Interviewer: A tyrosine on a strand of GldH, a gliding motility-associated lipoprotein from Kordia, has several side chains of a 65-residue minibinder gathered around it.

The target, GldH, is: MLSFFVLSCASDDELVSITEENSISFHLNGVAYFITEYDVGIDPTDSNMRMIEAVFDNDTKKISFFVIVEETNEIERFVLEEHGVSWISEFGLGYRDTSITTHTDSKMEGTFNIIMEDRNGQPLHIFINGVINIGF

The starting binder is: QFRRVWIIVRSGEAELIINARLLRRVKFKDGDGTEQVLVEFEDEKGKNNRLRFEADNRDIEVRFQ

Predicted structure:
């Protein structure tokens, strides 16, 4: 007699796990990162801005990005900190293609591709395939 | 008369291709004598962008369409 276990692999949760909840993922300068620990809050200097922060890569790097509360449009500012140096992506510097598609009081979803220019010819920082799917 | 370009950005195994209208392309030497390229371009969202990179870099390529 043969016994079969039926593995149920098809569900909405499995489709969501391709874009896994409570995570930020991206390639930065050729290295893939998957971040599951982040902080979300209202910017204390601008109550119209929600700030997301995450430390990664053995605590050597931090990203911070700012989105107007309730807007489903662009990331307003994106910051990388690395070894005490900050790189800032604002309108008019480098390249950025960002899209926030869900923004509620408890959830944010979106995508980003960002190239940060260094005015002095320092190496560029290149974010490709950025995905935001966070709860807070 | 602005020509259309692909701006191909590589980051390890990942690749980004930007469909753009080239506004300006300038080559110059920096203070260390390294040849630099400055490109200004309009992306598909109609935004103007500016990138500066070393001429012999491996990460950013501008290809005329």
């Amino acid at each position: 007699m043969l016994s079969f276990f039926v593995l149920s692999c098809a569900s909405d949760d499995e489709l969501v796990s391709i874009t896994e909840e409570n995570s930020i993922s991206f390639h930065l300068n050729g290295v893939a990162y998957f971040i599951t620990e982040y902080d979300v809050g209202i910017d204390p200097t601008d109550s119209n801005m929600r700030m997301i922060e995450a430390v990664f890569d053995n605590d050597t790097k931090k990203i911070s990005f700012f989105v107007i509360v309730e807007e489903t449009n662009e990331i307003e500012r994106f910051v990388l900190e690395e070894h005490g140096v900050s790189w800032i992506s604002e309108f008019g510097l480098g390249y950025r293609d960002t899209s926030i598609t869900t923004h509620t009081d408890s959830k944010m979803e979106g995508t980003f591709n960002i190239i940060m220019e260094d005015r002095n010819g320092q190496p560029l920082h290149i974010f490709i395939n950025g995905v935001i799917n966070i709860g807070f | 008369q602005f020509r259309r370009v692909w701006i191909i950005v590589r980051s390890g195994e990942a690749e980004l291709i930007i469909n753009a209208r080239l506004l300006r392309r300038v080559k110059f030497k920096d203070g260390d004598g390294t040849e630099q390229v400055l490109v200004e371009f309009e992306d598909e969202k109609g935004k103007n962008n500016r990138l500066r990179f070393e001429a012999d870099n491996r990460d950013i390529e501008v290809r005329f369409q």

What kind of evidence do we have?

Designer: Every structure and every shift in binding is computed, with nothing measured. That tyrosine is the target's Tyr95, and all substitutions are in the binder.

Interviewer: The first trial is Lys45→Glu. This loop lysine forms salt bridges with target Glu74 and Asp97 and hydrogen-bonds to the backbone of target Thr98. How does the variant stack up against the start?

Designer: Behind it, by prediction. Glutamate puts a negative charge beside both acids, probably turning attraction into repulsion. Lysine stays.

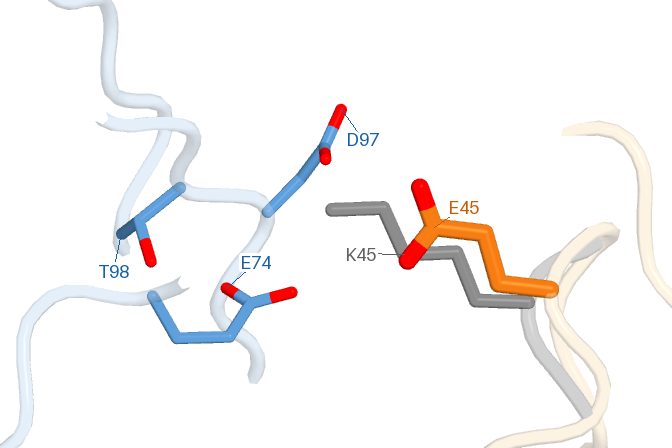
Lys45→Glu, with the old side chain gray, the new one orange, and target Glu74, Asp97 and Thr98 blue. The close-ups each come from a single predicted structure, whose polar contacts are dashed; some don't hold up in repeat predictions, and the text doesn't count them.

Interviewer: On binder strand 4, Asn49 rests against target Tyr95. Can I order Asn49→Phe without worrying about losing binding?

Designer: Yes, binding is predicted to improve. Phenylalanine lies against both Tyr95 and Arg96 of the target, and its ring likely covers that surface better than a small amide. Nearby, binder Lys47 takes over the salt bridge to target Glu74 from binder Lys45. This becomes the running best.

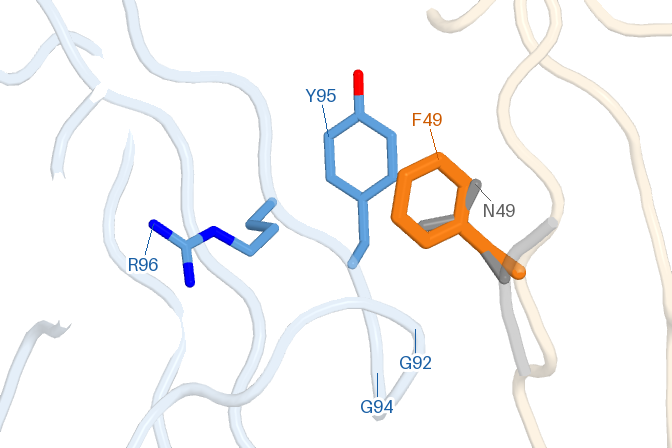
Asn49→Phe beside target Gly94, Tyr95 and Arg96.

Interviewer: Binder Gly12, in a loop, only grazes target Gly30. Would Gly12→Ser make a stronger or a weaker candidate?

Designer: Neither; the predictions look equivalent. Serine makes fuller contact with Gly30, apparently to little effect, so glycine stays.

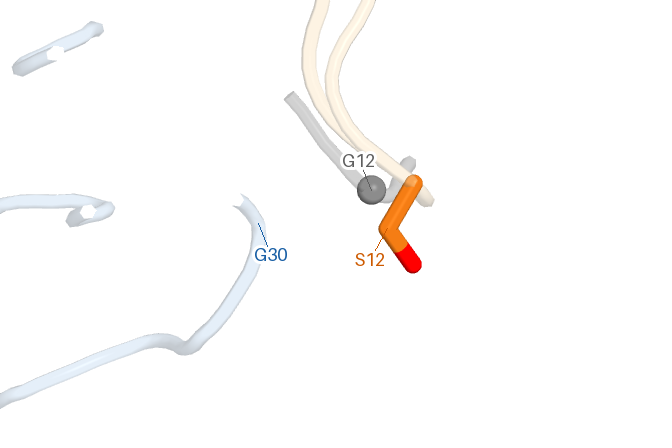
Gly12→Ser beside target Gly30.

Interviewer: Its loop neighbor Glu13 has no lasting contact with the target. Does binding survive Glu13→Ile intact?

Designer: No, predicted binding weakens sharply. Isoleucine reaches target Gly30, while binder Leu51 loses touch with target Gly94. The loop may accommodate a branched, greasy residue poorly, but the contacts don't explain so large a drop.

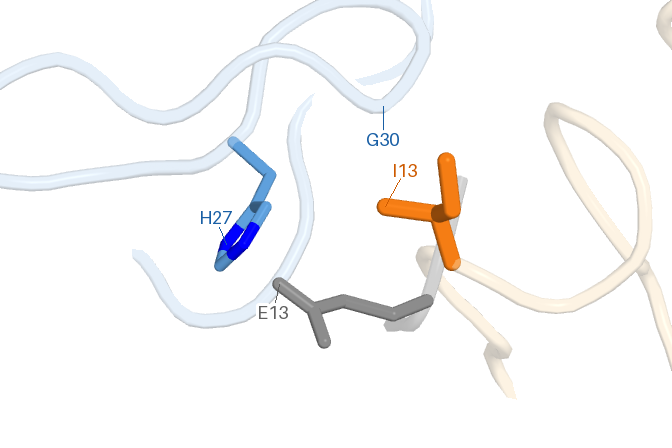
Glu13→Ile with target His27 and Gly30.

Interviewer: Ser11, on binder strand 1, hydrogen-bonds to the target backbone at Asn29 and Gly30 and touches target Ile128. How does Ser11→Ala compare with the running best?

Designer: It comes out ahead in the prediction. Alanine gives up those contacts and simply sits against Asn29. Perhaps the hydrogen bonds don't repay the cost of taking a hydroxyl out of water. Ala11 is carried forward with Phe49.

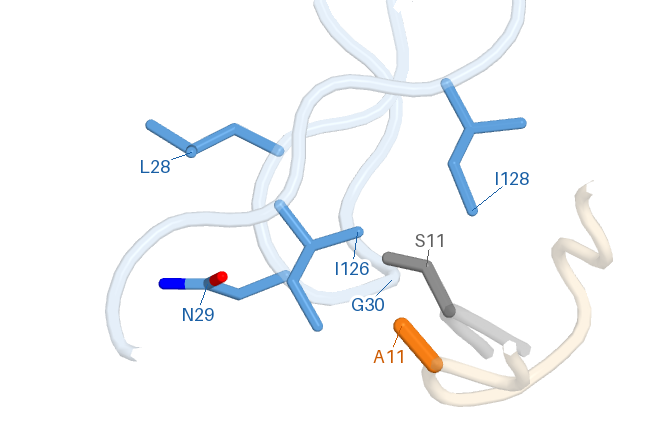
Ser11→Ala among target Asn29, Gly30, Ile126 and Ile128.

Interviewer: Gln1, at the binder's tip, has no regular partner on the target. Is Gln1→Asn safe to order?

Designer: Yes, binding is expected to hold steady. Asparagine finds no partner either, and it isn't kept.

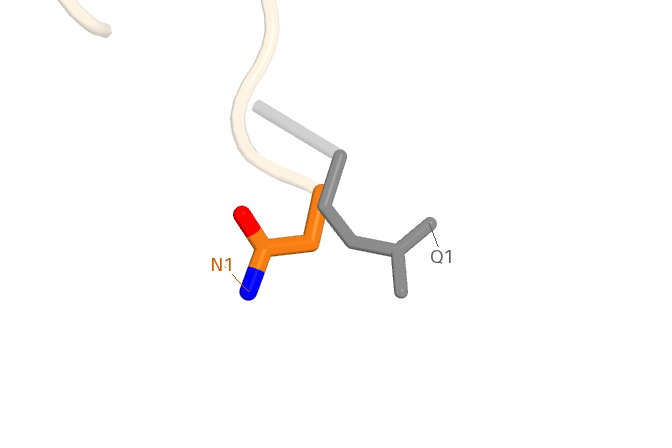
Gln1→Asn, with no target residue near enough to draw.

Interviewer: Ala14, on binder strand 2, nestles against target His27 and Ile128. Is Ala14→Leu a stronger or a weaker candidate?

Designer: It seems equivalent in the model. Leucine meets the same residues, so there appears to be room for it but no reward for the bulk. Alanine remains.

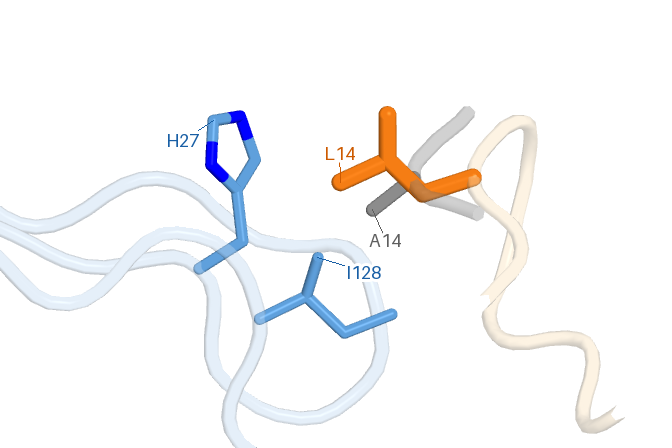
Ala14→Leu beside target His27 and Ile128.

Interviewer: Along that strand, Leu16 contacts target Tyr95, Asn113 and Ile128. Does binding come through Leu16→Tyr intact?

Designer: No, it is predicted to weaken. Tyrosine keeps those contacts and even adds hydrogen bonds to target Tyr95 and Asp97. Burying its hydroxyl in a largely nonpolar patch may cost more than those bonds return.

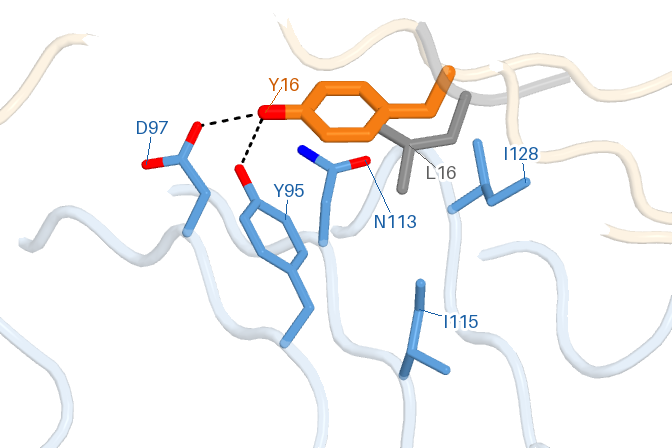
Leu16→Tyr among target Tyr95, Asp97, Asn113 and Ile128.

Interviewer: Now Phe49→His + Phe53→Tyr + Glu54→Leu, all on strand 4. Phe49 covers target Tyr95 and Arg96, and the other two only brush target Gln122. Where does this stand against the running best?

Designer: Roughly level, as computed. His49 keeps Tyr95 but loses Arg96, Tyr53 meets target Leu124, and Leu54 settles against Gln122. Gains and losses could be cancelling, so I can't judge any one alone. None is kept.

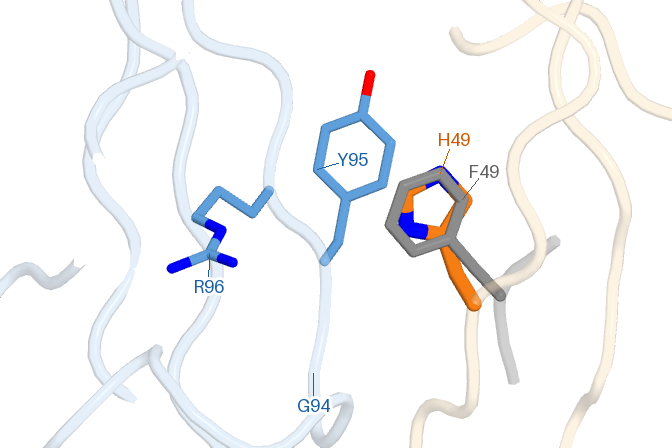
Phe49→His with target Gly94, Tyr95 and Arg96.

Interviewer: Take Leu16→Gln + Ile18→Leu + Gln36→Asp. Leu16 spans target Tyr95, Asn113 and Ile128, its strand neighbor Ile18 touches Tyr95, and Gln36 on strand 3 hydrogen-bonds to target Gln122. Can I order this without risking binding?

Designer: No, predicted binding drops steeply. Leu18 and Asp36 preserve their predecessors' contacts, but Gln16 holds only Asn113. Lost nonpolar packing at position 16 is a plausible cause, though this trial doesn't isolate it.

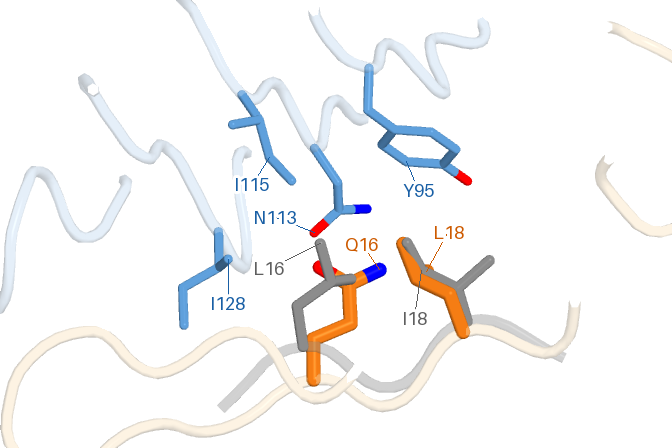
Leu16→Gln + Ile18→Leu with target Tyr95, Asn113, Ile115 and Ile128.

Interviewer: With Leu16 still against target Tyr95, Asn113 and Ile128, would Leu16→Phe be stronger or weaker?

Designer: Neither, by prediction. Phenylalanine keeps those partners and adds target Ile115. Since a ring fits, tyrosine's trouble is probably its hydroxyl. Leucine stays.

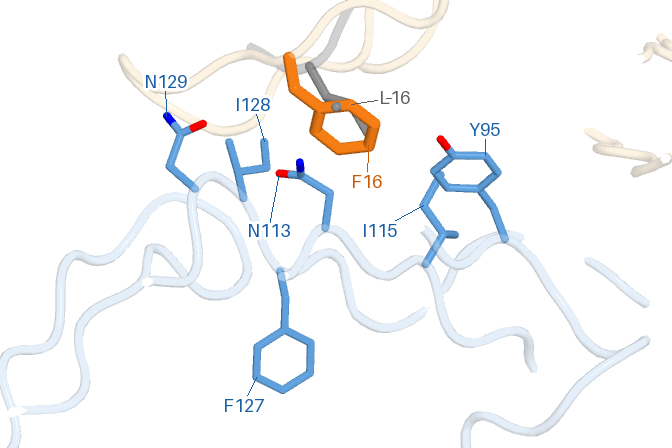
Leu16→Phe among target Tyr95, Asn113, Ile115 and Ile128.

Interviewer: Binder Gln36 has that hydrogen bond to target Gln122. Does binding survive Gln36→Glu?

Designer: Yes, it is modelled as intact. Glutamate makes no persistent target contact, which suggests the hydrogen bond is worth little. The running best is unchanged.

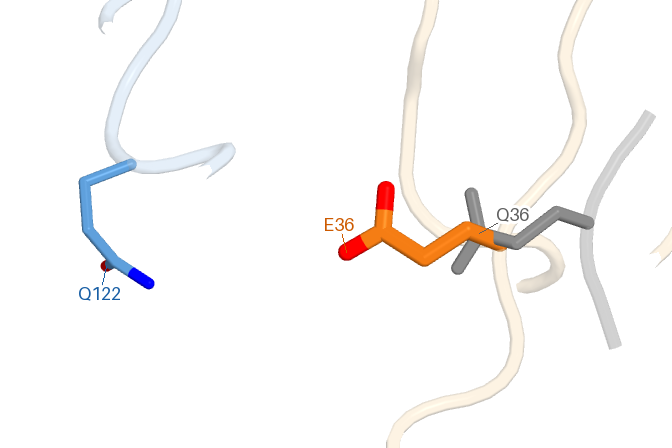
Gln36→Glu near target Gln122.

Interviewer: Consider Phe41→Leu + Phe49→Gly + Leu51→Tyr. Phe41 on strand 3 leans on target Tyr95, Phe49 on target Tyr95 and Arg96, and Leu51 on strand 4 on target Gly94 and Ile115. How does the variant stack up?

Designer: Far behind the running best, in the prediction. Leu41 still reaches Tyr95 and Tyr51 lies against Tyr95 and Ile115, but Gly49 hardly meets the target. Removing that ring and putting flexible glycine in a strand could both hurt, though the other substitutions may share the blame.

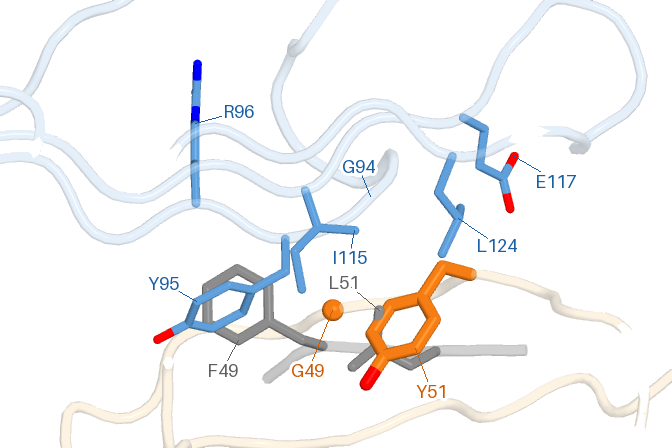
Leu51→Tyr + Phe49→Gly with target Gly94, Tyr95, Arg96 and Ile115.

Interviewer: Binder Phe53 only skims target Gln122. Can I order Phe53→Gln without worry?

Designer: No, binding is expected to drop. Glutamine makes glancing contact with target Gln122 and Pro123, so the contacts offer little explanation. The ring may help support the binder's own sheet.

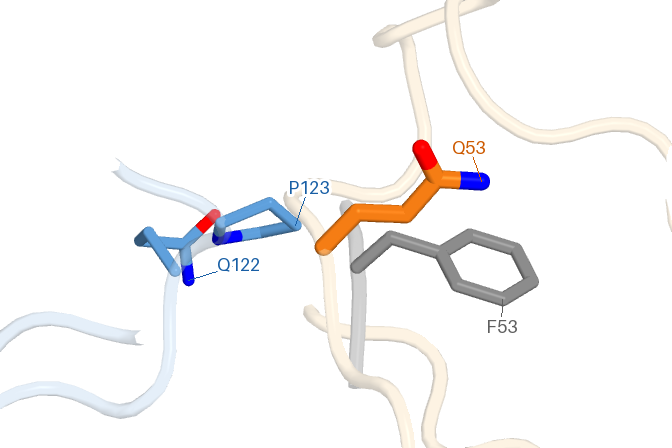
Phe53→Gln near target Gln122 and Pro123.

Interviewer: In Ala14→Phe + Phe41→Tyr + Glu54→Leu, the old alanine touches target His27 and Ile128, the phenylalanine touches target Tyr95, and the glutamate grazes target Gln122. Stronger or weaker?

Designer: Much weaker, the model suggests. Phe14 keeps His27 but loses Ile128, Tyr41 has no stable target contact, and Leu54 just brushes target Gly121. Either loss of packing could matter, and the effects can't be separated here.

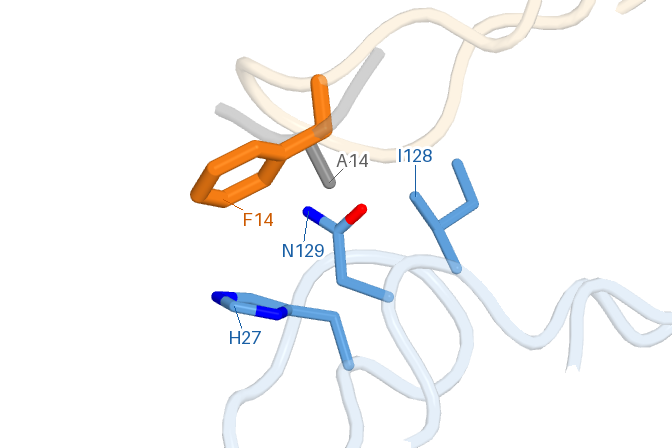
Ala14→Phe with target His27, Ile128 and Asn129.

Interviewer: Does binding survive Phe41→Leu alone, replacing that ring against target Tyr95?

Designer: No, computed binding weakens. Here leucine fails to hold Tyr95. Binder Phe49 also loses target Arg96, and binder Arg50 loses its backbone hydrogen bond to target Gly94. Phe41 may help seat this whole region, and it stays.

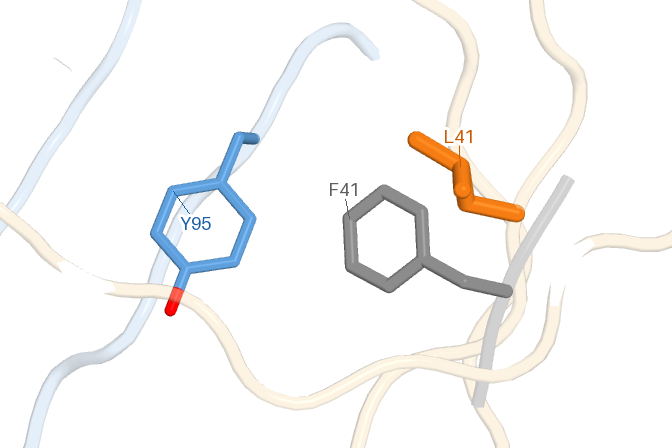
Phe41→Leu near target Tyr95.

Interviewer: Next is Gln36→Met + Phe53→Trp + Arg58→Glu. Gln36 hydrogen-bonds to target Gln122, Phe53 skims it, and Arg58 sits in a loop with no consistent target contact. How does this compare with the running best?

Designer: Ahead of it, by prediction. Met36 lies along Gln122, Trp53 lightly touches target Gln122 and Pro123, and Glu58 has no steady partner. Binder Leu16 gains target Ile115, while binder Arg50 loses its backbone bond to target Gly94. The fit may shift favorably, but no single substitution can take the credit. All three join the running best.

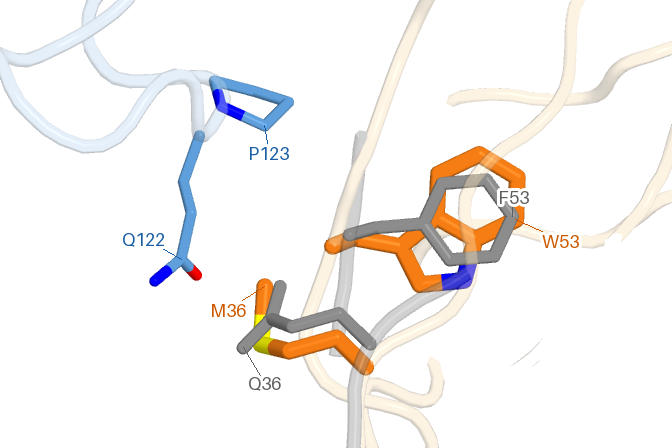
Gln36→Met + Phe53→Trp beside target Gln122 and Pro123.

Interviewer: What about Glu15→Gln + Leu16→Lys + Trp53→Phe? Glu15 on strand 2 grazes target Ile128, Leu16 contacts target Tyr95, Asn113, Ile115 and Ile128, and Trp53 brushes target Gln122 and Pro123. Is it safe to order?

Designer: No, a large loss is predicted. Lys16 forms a salt bridge with target Asp97 but lets go of both isoleucines. Gln15 still grazes Ile128, and Phe53 rests on Pro123. I suspect the charge in a nonpolar patch, consistent with the other polar residues tried at 16, although it isn't tested alone.

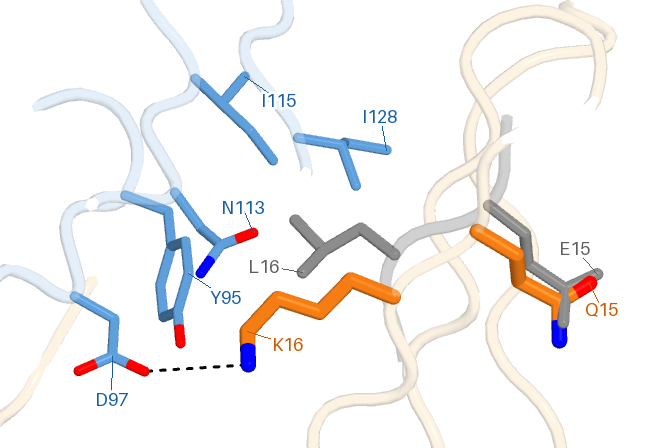
Leu16→Lys + Glu15→Gln with target Tyr95, Asp97, Ile115 and Ile128.

Interviewer: Binder Glu54 scarcely reaches target Gln122. Would Glu54→Gln be a stronger or a weaker candidate?

Designer: Far weaker, as modelled. Glutamine has no lasting target contact, and distant contacts rearrange. Binder Phe41 loses target Tyr95, and binder Lys45 loses target Asp97 and Thr98, despite gains that include a salt bridge from binder Arg52 to target Glu117. The binder seems to shift, for reasons the local contacts don't reveal. Charge alone is a doubtful explanation, since leucine here is tolerated in one earlier combination.

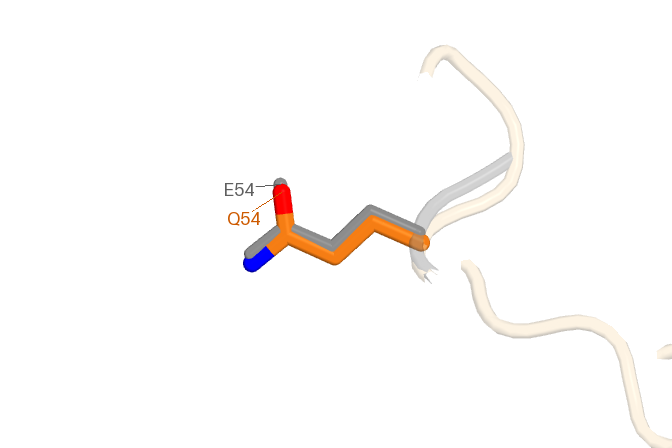
Glu54→Gln, with the old binder laid onto the new pose and no target residue near enough to draw.

Interviewer: Which design is best overall?

Designer: The one carrying Ser11→Ala + Gln36→Met + Asn49→Phe + Phe53→Trp + Arg58→Glu. It is predicted to bind far better than the start, and its interface is modelled with confidence.

Its sequence is: QFRRVWIIVRAGEAELIINARLLRRVKFKDGDGTEMVLVEFEDEKGKNFRLRWEADNEDIEVRFQ

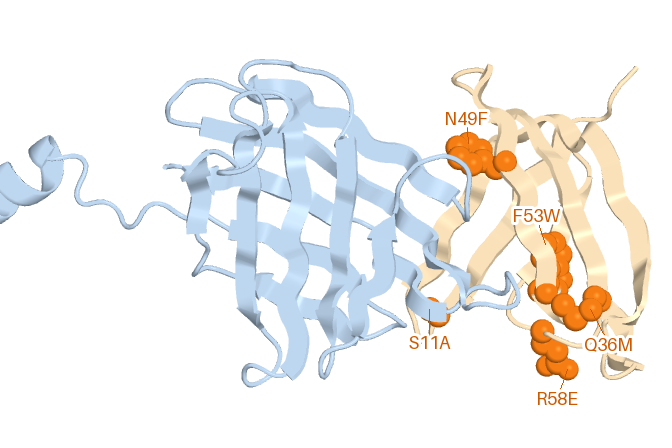
The final complex, with the target pale blue, the binder pale orange, and side chains that differ from the start as orange spheres.

Interviewer: So what does this target want from a binder?

Designer: The predictions favor nonpolar side chains around target Tyr95, supplied by binder Leu16, Ile18, Phe41 and Phe49. Phenylalanine does better than leucine at 41 and better than asparagine at 49, while 16 accepts leucine or phenylalanine. Alongside, binder Val9, Ala14, Leu16 and Leu51 cover the target's Ile115, Ile126 and Ile128.

At the edges, they favor lysine at binder position 45, facing target Glu74 and Asp97, alanine at 11, and an aromatic ring at 53. The binder's Met36, Trp53 and Glu58 are supported only as a set.

They disfavor an acid at binder position 45, polar or charged groups at 16, isoleucine at 13, and glutamine at 53 or 54. Glycine at 49, tyrosine at 41 and phenylalanine at 14 are suspect, though seen only in combinations. Around target Tyr95, the predictions favor keeping nonpolar packing over adding a hydrogen bond or salt bridge from binder position 16.